# A minibinder against a polymerase nucleotidyl transferase domain

The starting design is a 90-residue minibinder that lays two helices against a bacterial polymerase nucleotidyl transferase domain-containing protein. All structures and binding outcomes here are computed predictions, not laboratory measurements.

Target sequence: MRHSKAFLKSPVNAAVLEEIVRKIVEAFRPERIILFGSYAYGTSTQDSDVDLLVIMDTKARPAERSARIAKVCRPRYLAMDILVRTPEEIAKRLKGFDPFLEEILTRGKVLYEAPR

Starting design: NERKERIIERIKERYRRTMRGLLRAEPAFGEIEVDEVPEIERIGKIDPGLARRKKRQLDPVADRVGNRLARKADQAKALMIRQFARVRAA

Modelled complex:
């Protein structure tokens, strides 16, 4: 059921992001979580998605990875785009020149990094 | 040369936009897998043969979508590289 504009206008703040990060870390133990896109670059609006790069080991297909993480962490009122890549996939893409990942890794905000 | 650098940056931004669009298409299929994969994993703890059969029924659809998205991503990268070469040769 599509509901009131209140669902579309719920604000994103540090506490919401911290809770999302905590849920992801507890369930999946990722190496790193990086906020990218408009919320990281200072261009967000009320309708902006929260964009996350989650770097972790996994054998799942990319779409399954994203859906699993979203199921655990996404509040019903919040649009999220979750990109999940392994450290090996990131390294391979960077060797092959990838402006999309390069922007995320240089302009993104690290929300979590595993020790060691 | 500043003009060429500006064109190169526009080509990079078009690639970034294309990649964001392709990657947003992945989650729509992943919702189907998320509903069925936990059930398959639960079954696997009790009856590994049945779990393998159920996963084999799911995999052909996931493989088709994944292969299509991967091809489109490769095509977007190849186009970007070709556009760079044209700008730098001019």
């Amino acid at each position: 059921m599509r509901h009131s504009k209140a669902f579309l206008k719920s604000p994103v703040n540090a506490a919401v992001l911290e809770e999302i990060v905590r849920k992801i870390v507890e369930a999946f133990r990722p190496e790193r979580i990086i906020l990218f896109g408009s919320y990281a670059y200072g261009t967000s609006t009320q309708d902006s998605d929260v964009d996350l790069l989650v770097i972790m080991d996994t054998k799942a297909r990319p779409a399954e990875r994203s859906a699993r993480i979203a199921k655990v962490c996404r509040p019903r009122y919040l649009a999220m785009d979750i990109l999940v890549r392994t450290p090996e996939e990131i390294a391979k893409r960077l060797k092959g020149f990838d402006p999309f990942l390069e922007e995320i890794l240089t302009r993104g905000k690290v929300l979590y990094e595993a020790p060691r | 040369n500043e003009r060429k650098e500006r064109i190169i940056e526009r080509i990079k931004e078009r690639y970034r936009r294309t990649m964001r669009g392709l990657l947003r298409a992945e989650p729509a299929f992943g919702e189907i897998e998320v509903d069925e994969v936990p059930e398959i994993e639960r079954i696997g703890k009790i009856d590994p043969g049945l779990a393998r059969r159920k996963k084999r029924q799911l995999d052909p659809v996931a493989d088709r979508v994944g292969n299509r998205l991967a091809r489109k991503a490769d095509q977007a990268k190849a186009l970007m590289i070709r556009q760079f070469a044209r700008v730098r040769a001019a």

The binder's first helix runs from the target's Pro99, Phe100 and Glu103, past a strand carrying Asp81 and Leu83, to a target helix bearing Ala67 and Arg68. Its second helix meets two target loop residues, Arg61 and Phe97. Each step makes one mutation in the running best, initially the starting design.

## Along the first helix

Problem 1. Binder Arg16 lies against the target's Pro99, Phe100 and Glu103, with a hydrogen bond to the Pro99 backbone and a salt bridge to Glu103. What does R16N do?

Solution. The variant ranks far worse and cannot be placed reliably on the target. Asparagine is probably too short and polar to replace the packing of arginine's hydrocarbon stem.

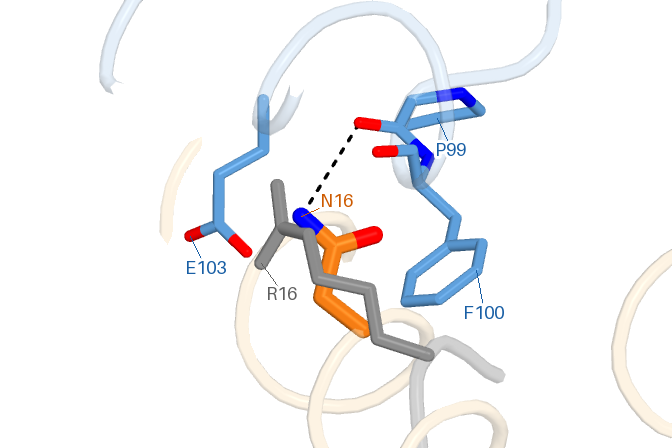
R16N near target Pro99, Phe100 and Glu103, with the old side chain gray, the new one orange and target residues blue. Throughout, dashed lines are the polar contacts of just the one model drawn; the discussion ignores those that don't recur across predictions.

Problem 2. Binder Glu31 only grazes target Ala67. How does E31F fare?

Solution. It ranks far worse, and no dependable bound structure emerges. The glutamate's minimal contact does not explain so large a loss.

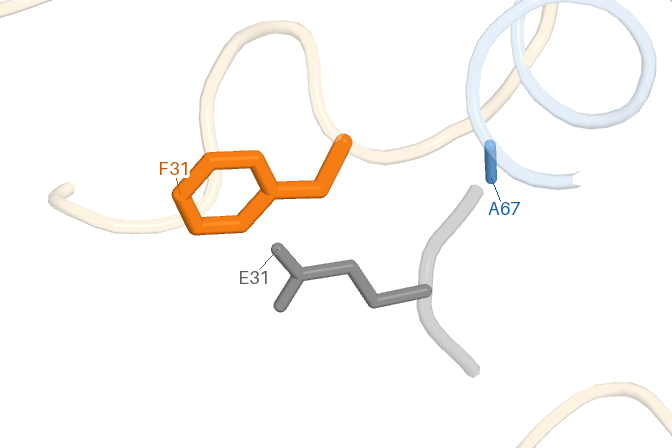
E31F beside target Ala67, with the variant overlaid on the earlier design's pose.

Problem 3. Binder Arg20 rests on target Phe100. What follows from R20K?

Solution. The design ranks far worse, with its placement left uncertain. Lysine keeps the positive charge, so arginine's longer reach or flat guanidinium group may be what matters.

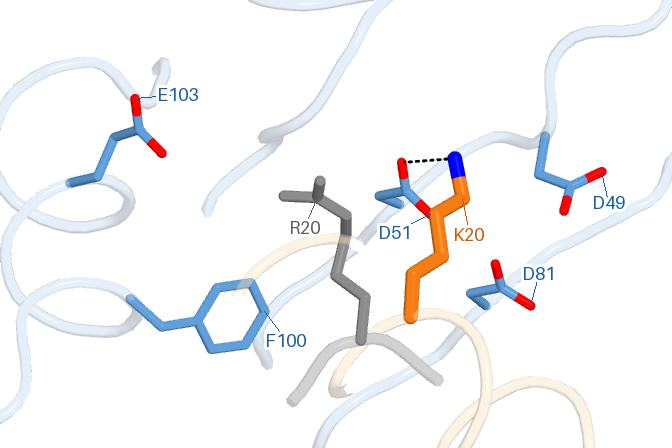
R20K among target Asp49, Asp51, Asp81, Phe100 and Glu103.

## The Phe97 loop and the target's helices

Problem 4. Phe84, on the binder's second helix, leans against target Phe97. What is the effect of F84I?

Solution. The ranking is about the same, and Phe84 stays. Isoleucine also meets Phe97, suggesting that this nonpolar contact does not require a second ring. Elsewhere, binder Ala62 loses touch with target Arg61.

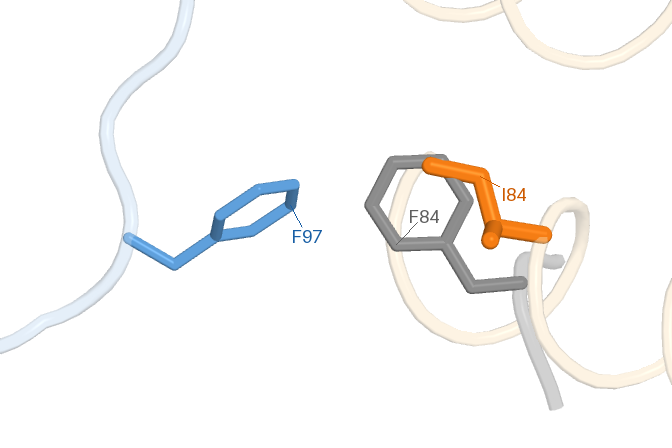
F84I next to target Phe97.

Problem 5. Gly30, on the binder's first helix, makes only glancing contact with target Ala63, Glu64 and Ala67. Where does G30Q rank?

Solution. It ranks worse. Glutamine touches and hydrogen-bonds to target Ser66, but several contacts vanish, including the salt bridge from binder Glu26 to target Arg85. Making room for a side chain may shift the helix at its neighbors' expense.

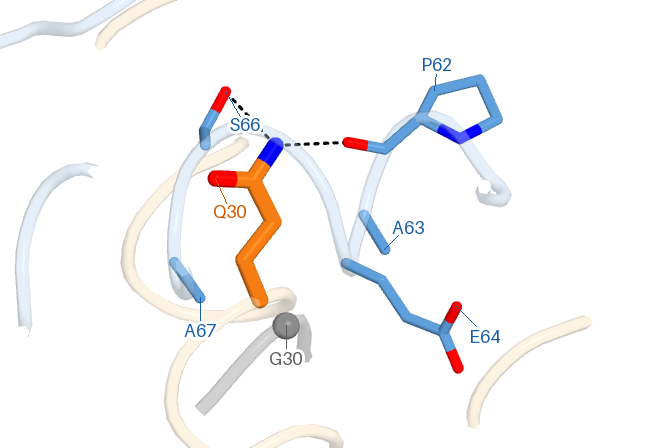
G30Q with target Pro62, Ala63, Glu64, Ser66 and Ala67.

Problem 6. Tyr15, on the binder's first helix, sits against target Pro99 and Phe100. What happens with Y15H?

Solution. This mutation ranks far worse and yields no convincing complex. Histidine's smaller, more polar ring probably covers this nonpolar patch less well.

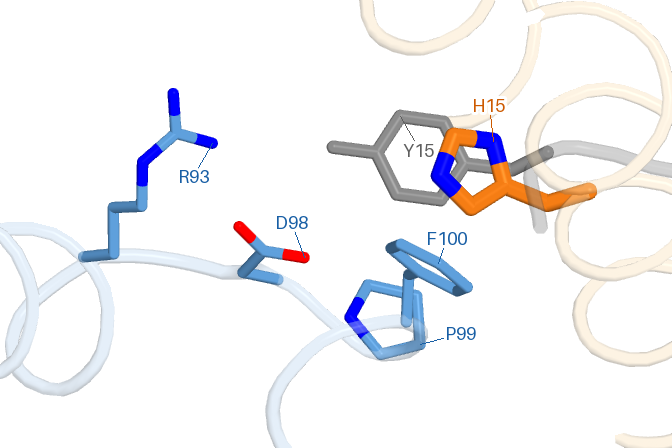
Y15H with target Arg93, Asp98, Pro99 and Phe100.

Problem 7. Lys77, on the binder's second helix, hydrogen-bonds to the backbone of target Gly96 and Phe97, near the positive target Arg93. How does K77Q compare?

Solution. It ranks better and becomes the running best. Glutamine keeps those backbone bonds, adds one to the Arg93 backbone and nestles against Gly96. A neutral amide likely helps by removing charge repulsion while still donating hydrogen bonds.

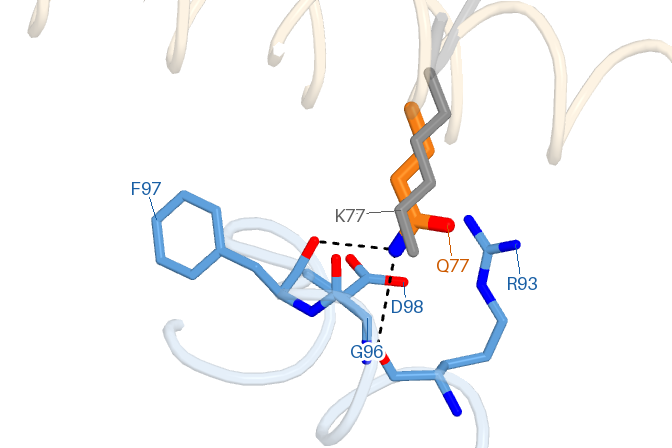
K77Q with target Arg93, Gly96, Phe97 and Asp98.

## Charged patches and the Pro99 surface

Problem 8. Glu26, midway along the binder's first helix, forms a salt bridge with target Arg85. What comes of E26D?

Solution. The variant ranks worse. Aspartate loses the bridge and merely brushes target Ala63. The charge is unchanged, but a side chain one carbon shorter apparently cannot bring it close enough.

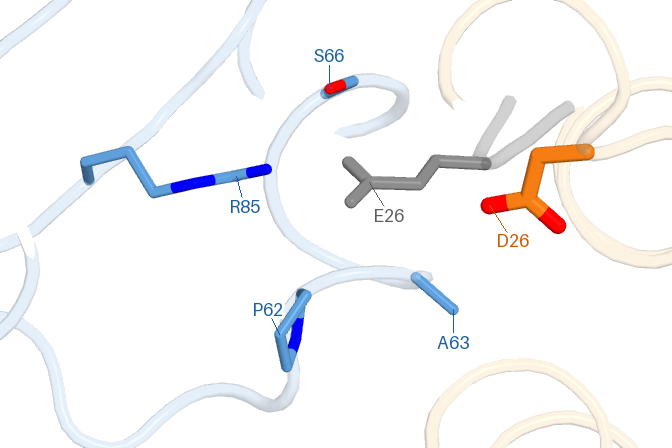
E26D with target Pro62, Ala63, Ser66 and Arg85.

Problem 9. Binder Glu33 forms a salt bridge with target Arg61 and hydrogen-bonds to the backbone of target Glu64, close to that residue's negative charge. What does E33W change?

Solution. The ranking hardly moves, so Glu33 is retained. Tryptophan lies across target Arg61, Ala63 and Glu64. New packing and relief from repulsion may roughly offset the lost polar bonds.

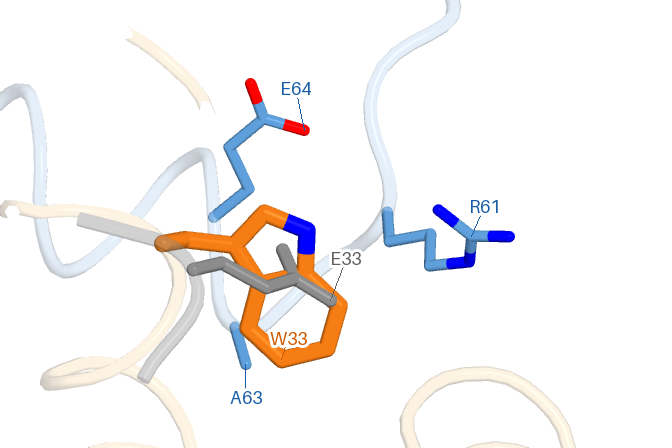
E33W with target Arg61, Ala63 and Glu64.

Problem 10. In the running best, binder Tyr15 hydrogen-bonds to target Arg93 and Asp98 while contacting Asp98, Pro99 and Phe100. How does Y15K fare?

Solution. Lysine ranks far worse, leaving no trustworthy binding arrangement. It could in principle pair with Asp98, but a flexible charged chain seems a poor substitute for a broad ring tipped with a hydroxyl.

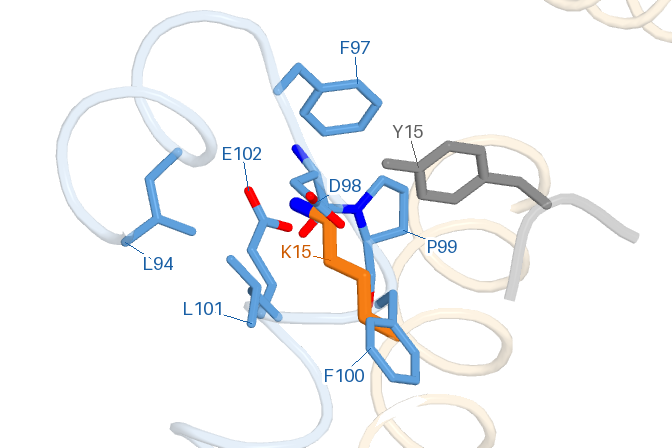
Y15K overlaid on the earlier design's pose, with target residues including Phe97, Asp98, Pro99 and Phe100.

Problem 11. Pro38, far along the binder's first helix, is scarcely in contact with target Lys71. What is the result of P38D?

Solution. The design ranks better, and Asp38 joins Gln77 in the running best. The aspartate forms a salt bridge with target Arg68, while binder Glu33 and Val34 settle against target Glu64. Charge pairing is the likely benefit, though removing proline may also relax the backbone.

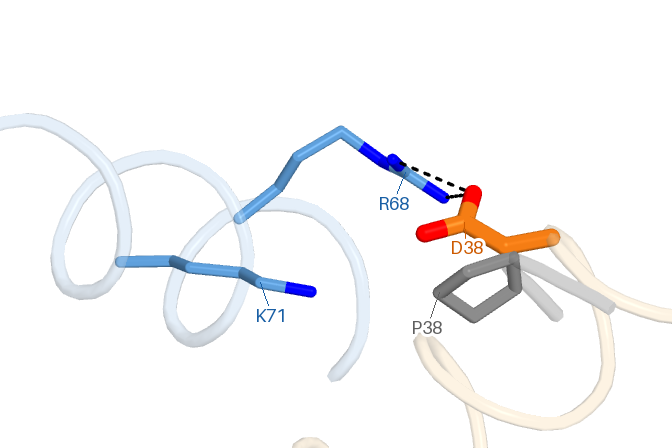
P38D with target Arg68 and Lys71.

Problem 12. Binder Tyr15 still covers target Asp98, Pro99 and Phe100 and bonds to Arg93 and Asp98. Where does Y15E rank?

Solution. It ranks far worse, and the binder's position is unresolved. Glutamate might attract Arg93 but could repel Asp98. Since histidine and lysine also do badly, the common cause is probably the loss of tyrosine's combined packing and hydrogen bonding.

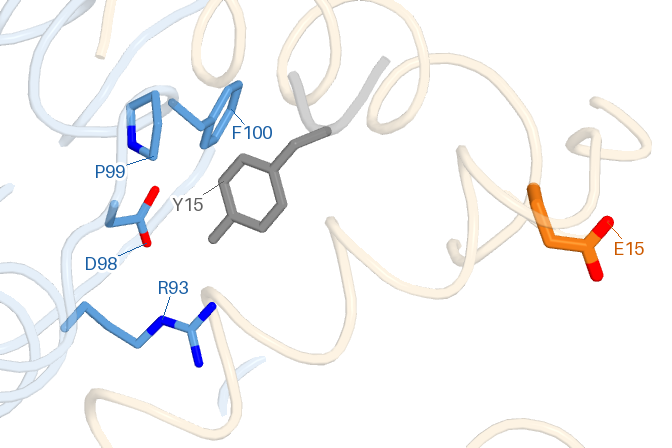
Y15E overlaid on the earlier design's pose, with target Arg93, Asp98, Pro99 and Phe100.

## Around Phe100 and the target's strand

Problem 13. Binder Arg16 spans target Pro99, Phe100 and Glu103, bonding to the Pro99 backbone and pairing with Glu103. What does R16W do?

Solution. The mutation ranks far worse. Tryptophan contacts Phe100 and Glu103 and hydrogen-bonds to the latter, but the salt bridge and all contact with Pro99 are gone. Its rigid bulk may fit poorly where a slimmer chain can touch both Pro99 and Phe100.

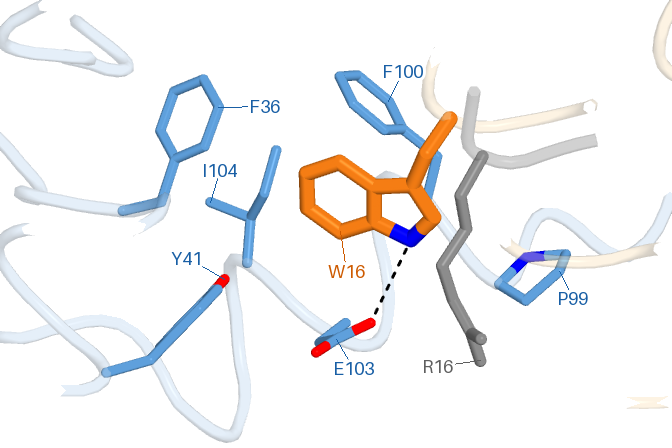
R16W with target Phe36, Tyr41, Pro99, Phe100, Glu103 and Ile104.

Problem 14. Pro27, within the binder's first helix, has no consistent contact with the target. How does P27N compare?

Solution. It ranks better and is carried forward with Gln77 and Asp38. Asparagine hydrogen-bonds to the backbone of Ile82 in the target's strand. Binder Leu23 trades target Phe100 for Asp81, and binder Glu26 and Val34 gain contact with target Pro62 and Lys71, respectively. Both the new bond and the removal of a helix-straining proline may contribute.

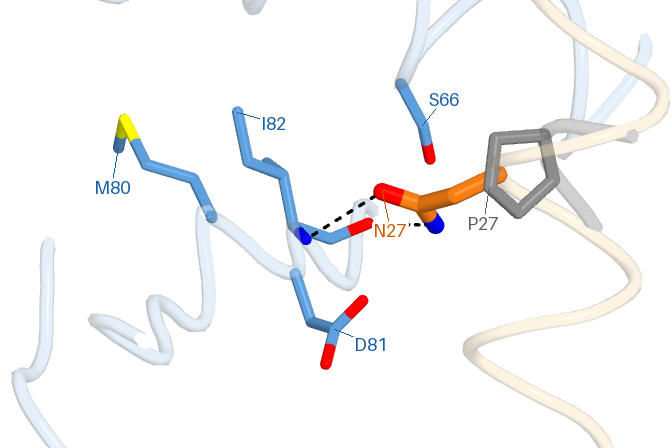
P27N with target Ser66, Met80, Asp81 and Ile82.

Problem 15. In this running best, binder Arg16 keeps its packing and its bonds to target Pro99 and Glu103. What happens with R16L?

Solution. The two designs rank about level, and Arg16 stays. Leucine gives up the polar bonds but touches both Pro99 and Phe100, while binder Arg20 leaves Phe100 for a salt bridge with target Asp51. Aliphatic packing may therefore matter more than charge at position 16. However, the new bridge could be compensating, and the asparagine and tryptophan variants come from earlier designs.

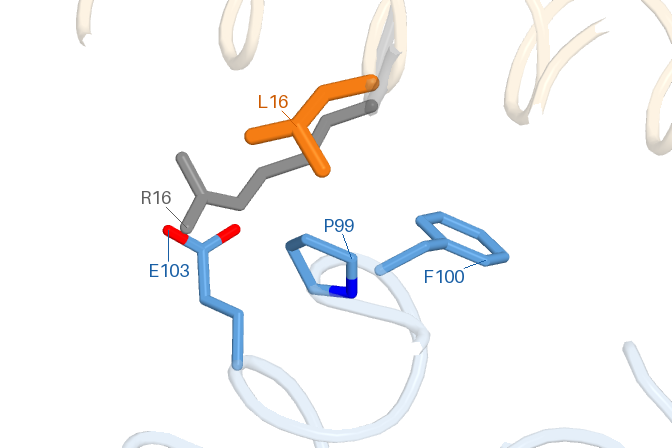
R16L with target Pro99, Phe100 and Glu103.

## The second helix against Phe97

Problem 16. Binder Phe84 still rests on target Phe97. What does F84I do with Asn27, Asp38 and Gln77 present?

Solution. Again it ranks about the same and is not kept. Isoleucine preserves the Phe97 contact, and binder Gln77 gains a hydrogen bond to target Arg93. Either hydrophobic side chain appears adequate.

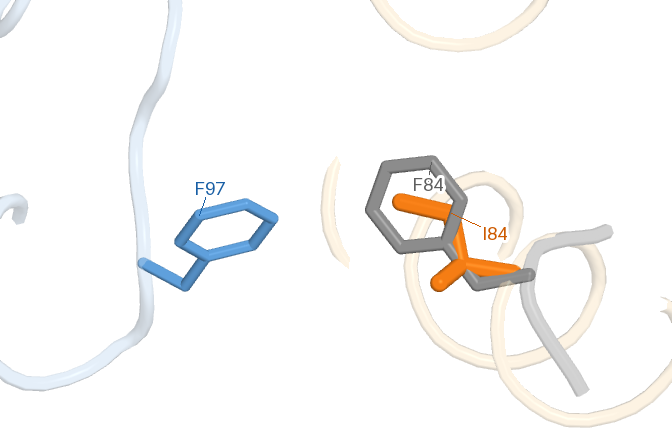
F84I beside target Phe97.

Problem 17. Binder Met80 touches target Phe97 and Pro99. What follows from M80A?

Solution. The ranking is essentially unchanged, so the running best stands. Alanine reaches only Phe97, but binder Gln77 and Ile81 now also contact that residue, perhaps making up for the lost bulk.

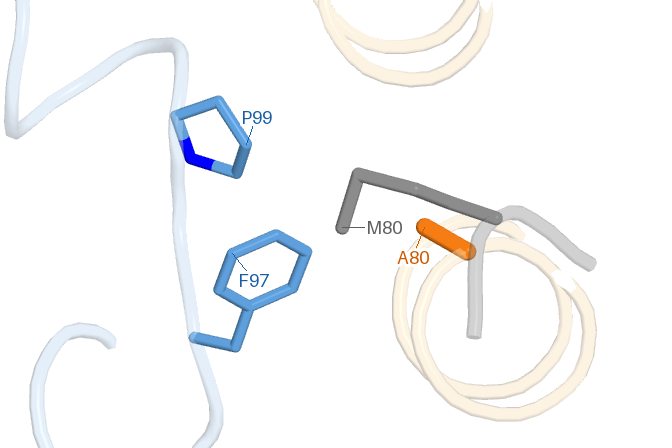
M80A with target Phe97 and Pro99.

Problem 18. With binder Met80 still against target Phe97 and Pro99, how does M80Y fare?

Solution. It ranks about even with the running best, and Met80 remains. Tyrosine contacts only Pro99, which binder Arg16 no longer packs against. Binder Arg20 and Gln77 gain bonds to target Asp51 and Arg93, respectively. Position 80 seems to tolerate very different sizes, possibly because nearby contacts adjust.

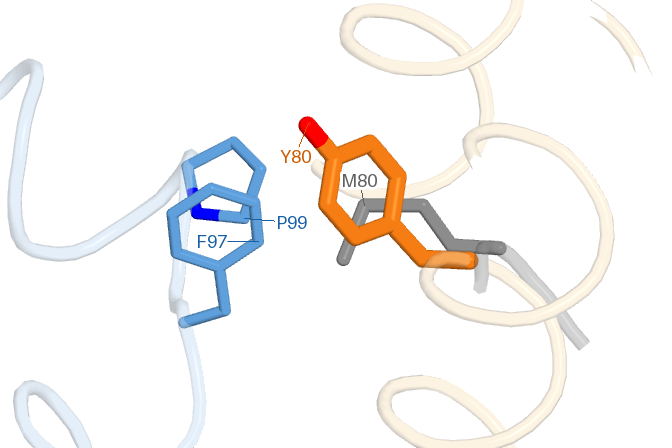
M80Y with target Phe97 and Pro99.

## The whole interface

The overall best design carries P27N, P38D and K77Q. It ranks far better than the start, and its interface is predicted with confidence.

Final design: NERKERIIERIKERYRRTMRGLLRAENAFGEIEVDEVDEIERIGKIDPGLARRKKRQLDPVADRVGNRLARKADQAQALMIRQFARVRAA

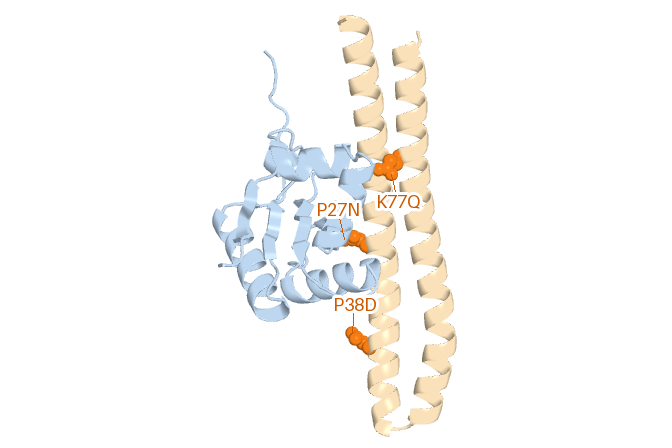
The final complex, with the target pale blue, the binder pale orange and side chains that differ from the start as orange spheres.

At the target's Pro99 and Phe100, the predictions favor a binder with tyrosine at 15, arginine at 20, and a side chain with a substantial aliphatic portion at 16, either arginine or leucine. They strongly disfavor histidine, lysine or glutamate at 15, asparagine or tryptophan at 16, and even lysine at 20.

Farther along the first helix, they favor polar side chains that reach their partners: glutamate rather than aspartate at 26 for target Arg85, asparagine at 27 for the target's Ile82 backbone, and aspartate at 38, which pairs with both target Arg68 and Lys71 in the final model. Proline is less suitable at 27 and 38, and glutamine at 30 and phenylalanine at 31 are best avoided.

On the second helix, the predictions prefer neutral glutamine to lysine at 77, where the binder bonds to the target's backbone near Arg93. Binder positions 80 and 84 are more forgiving, accepting each of the largely nonpolar side chains tried beside target Phe97.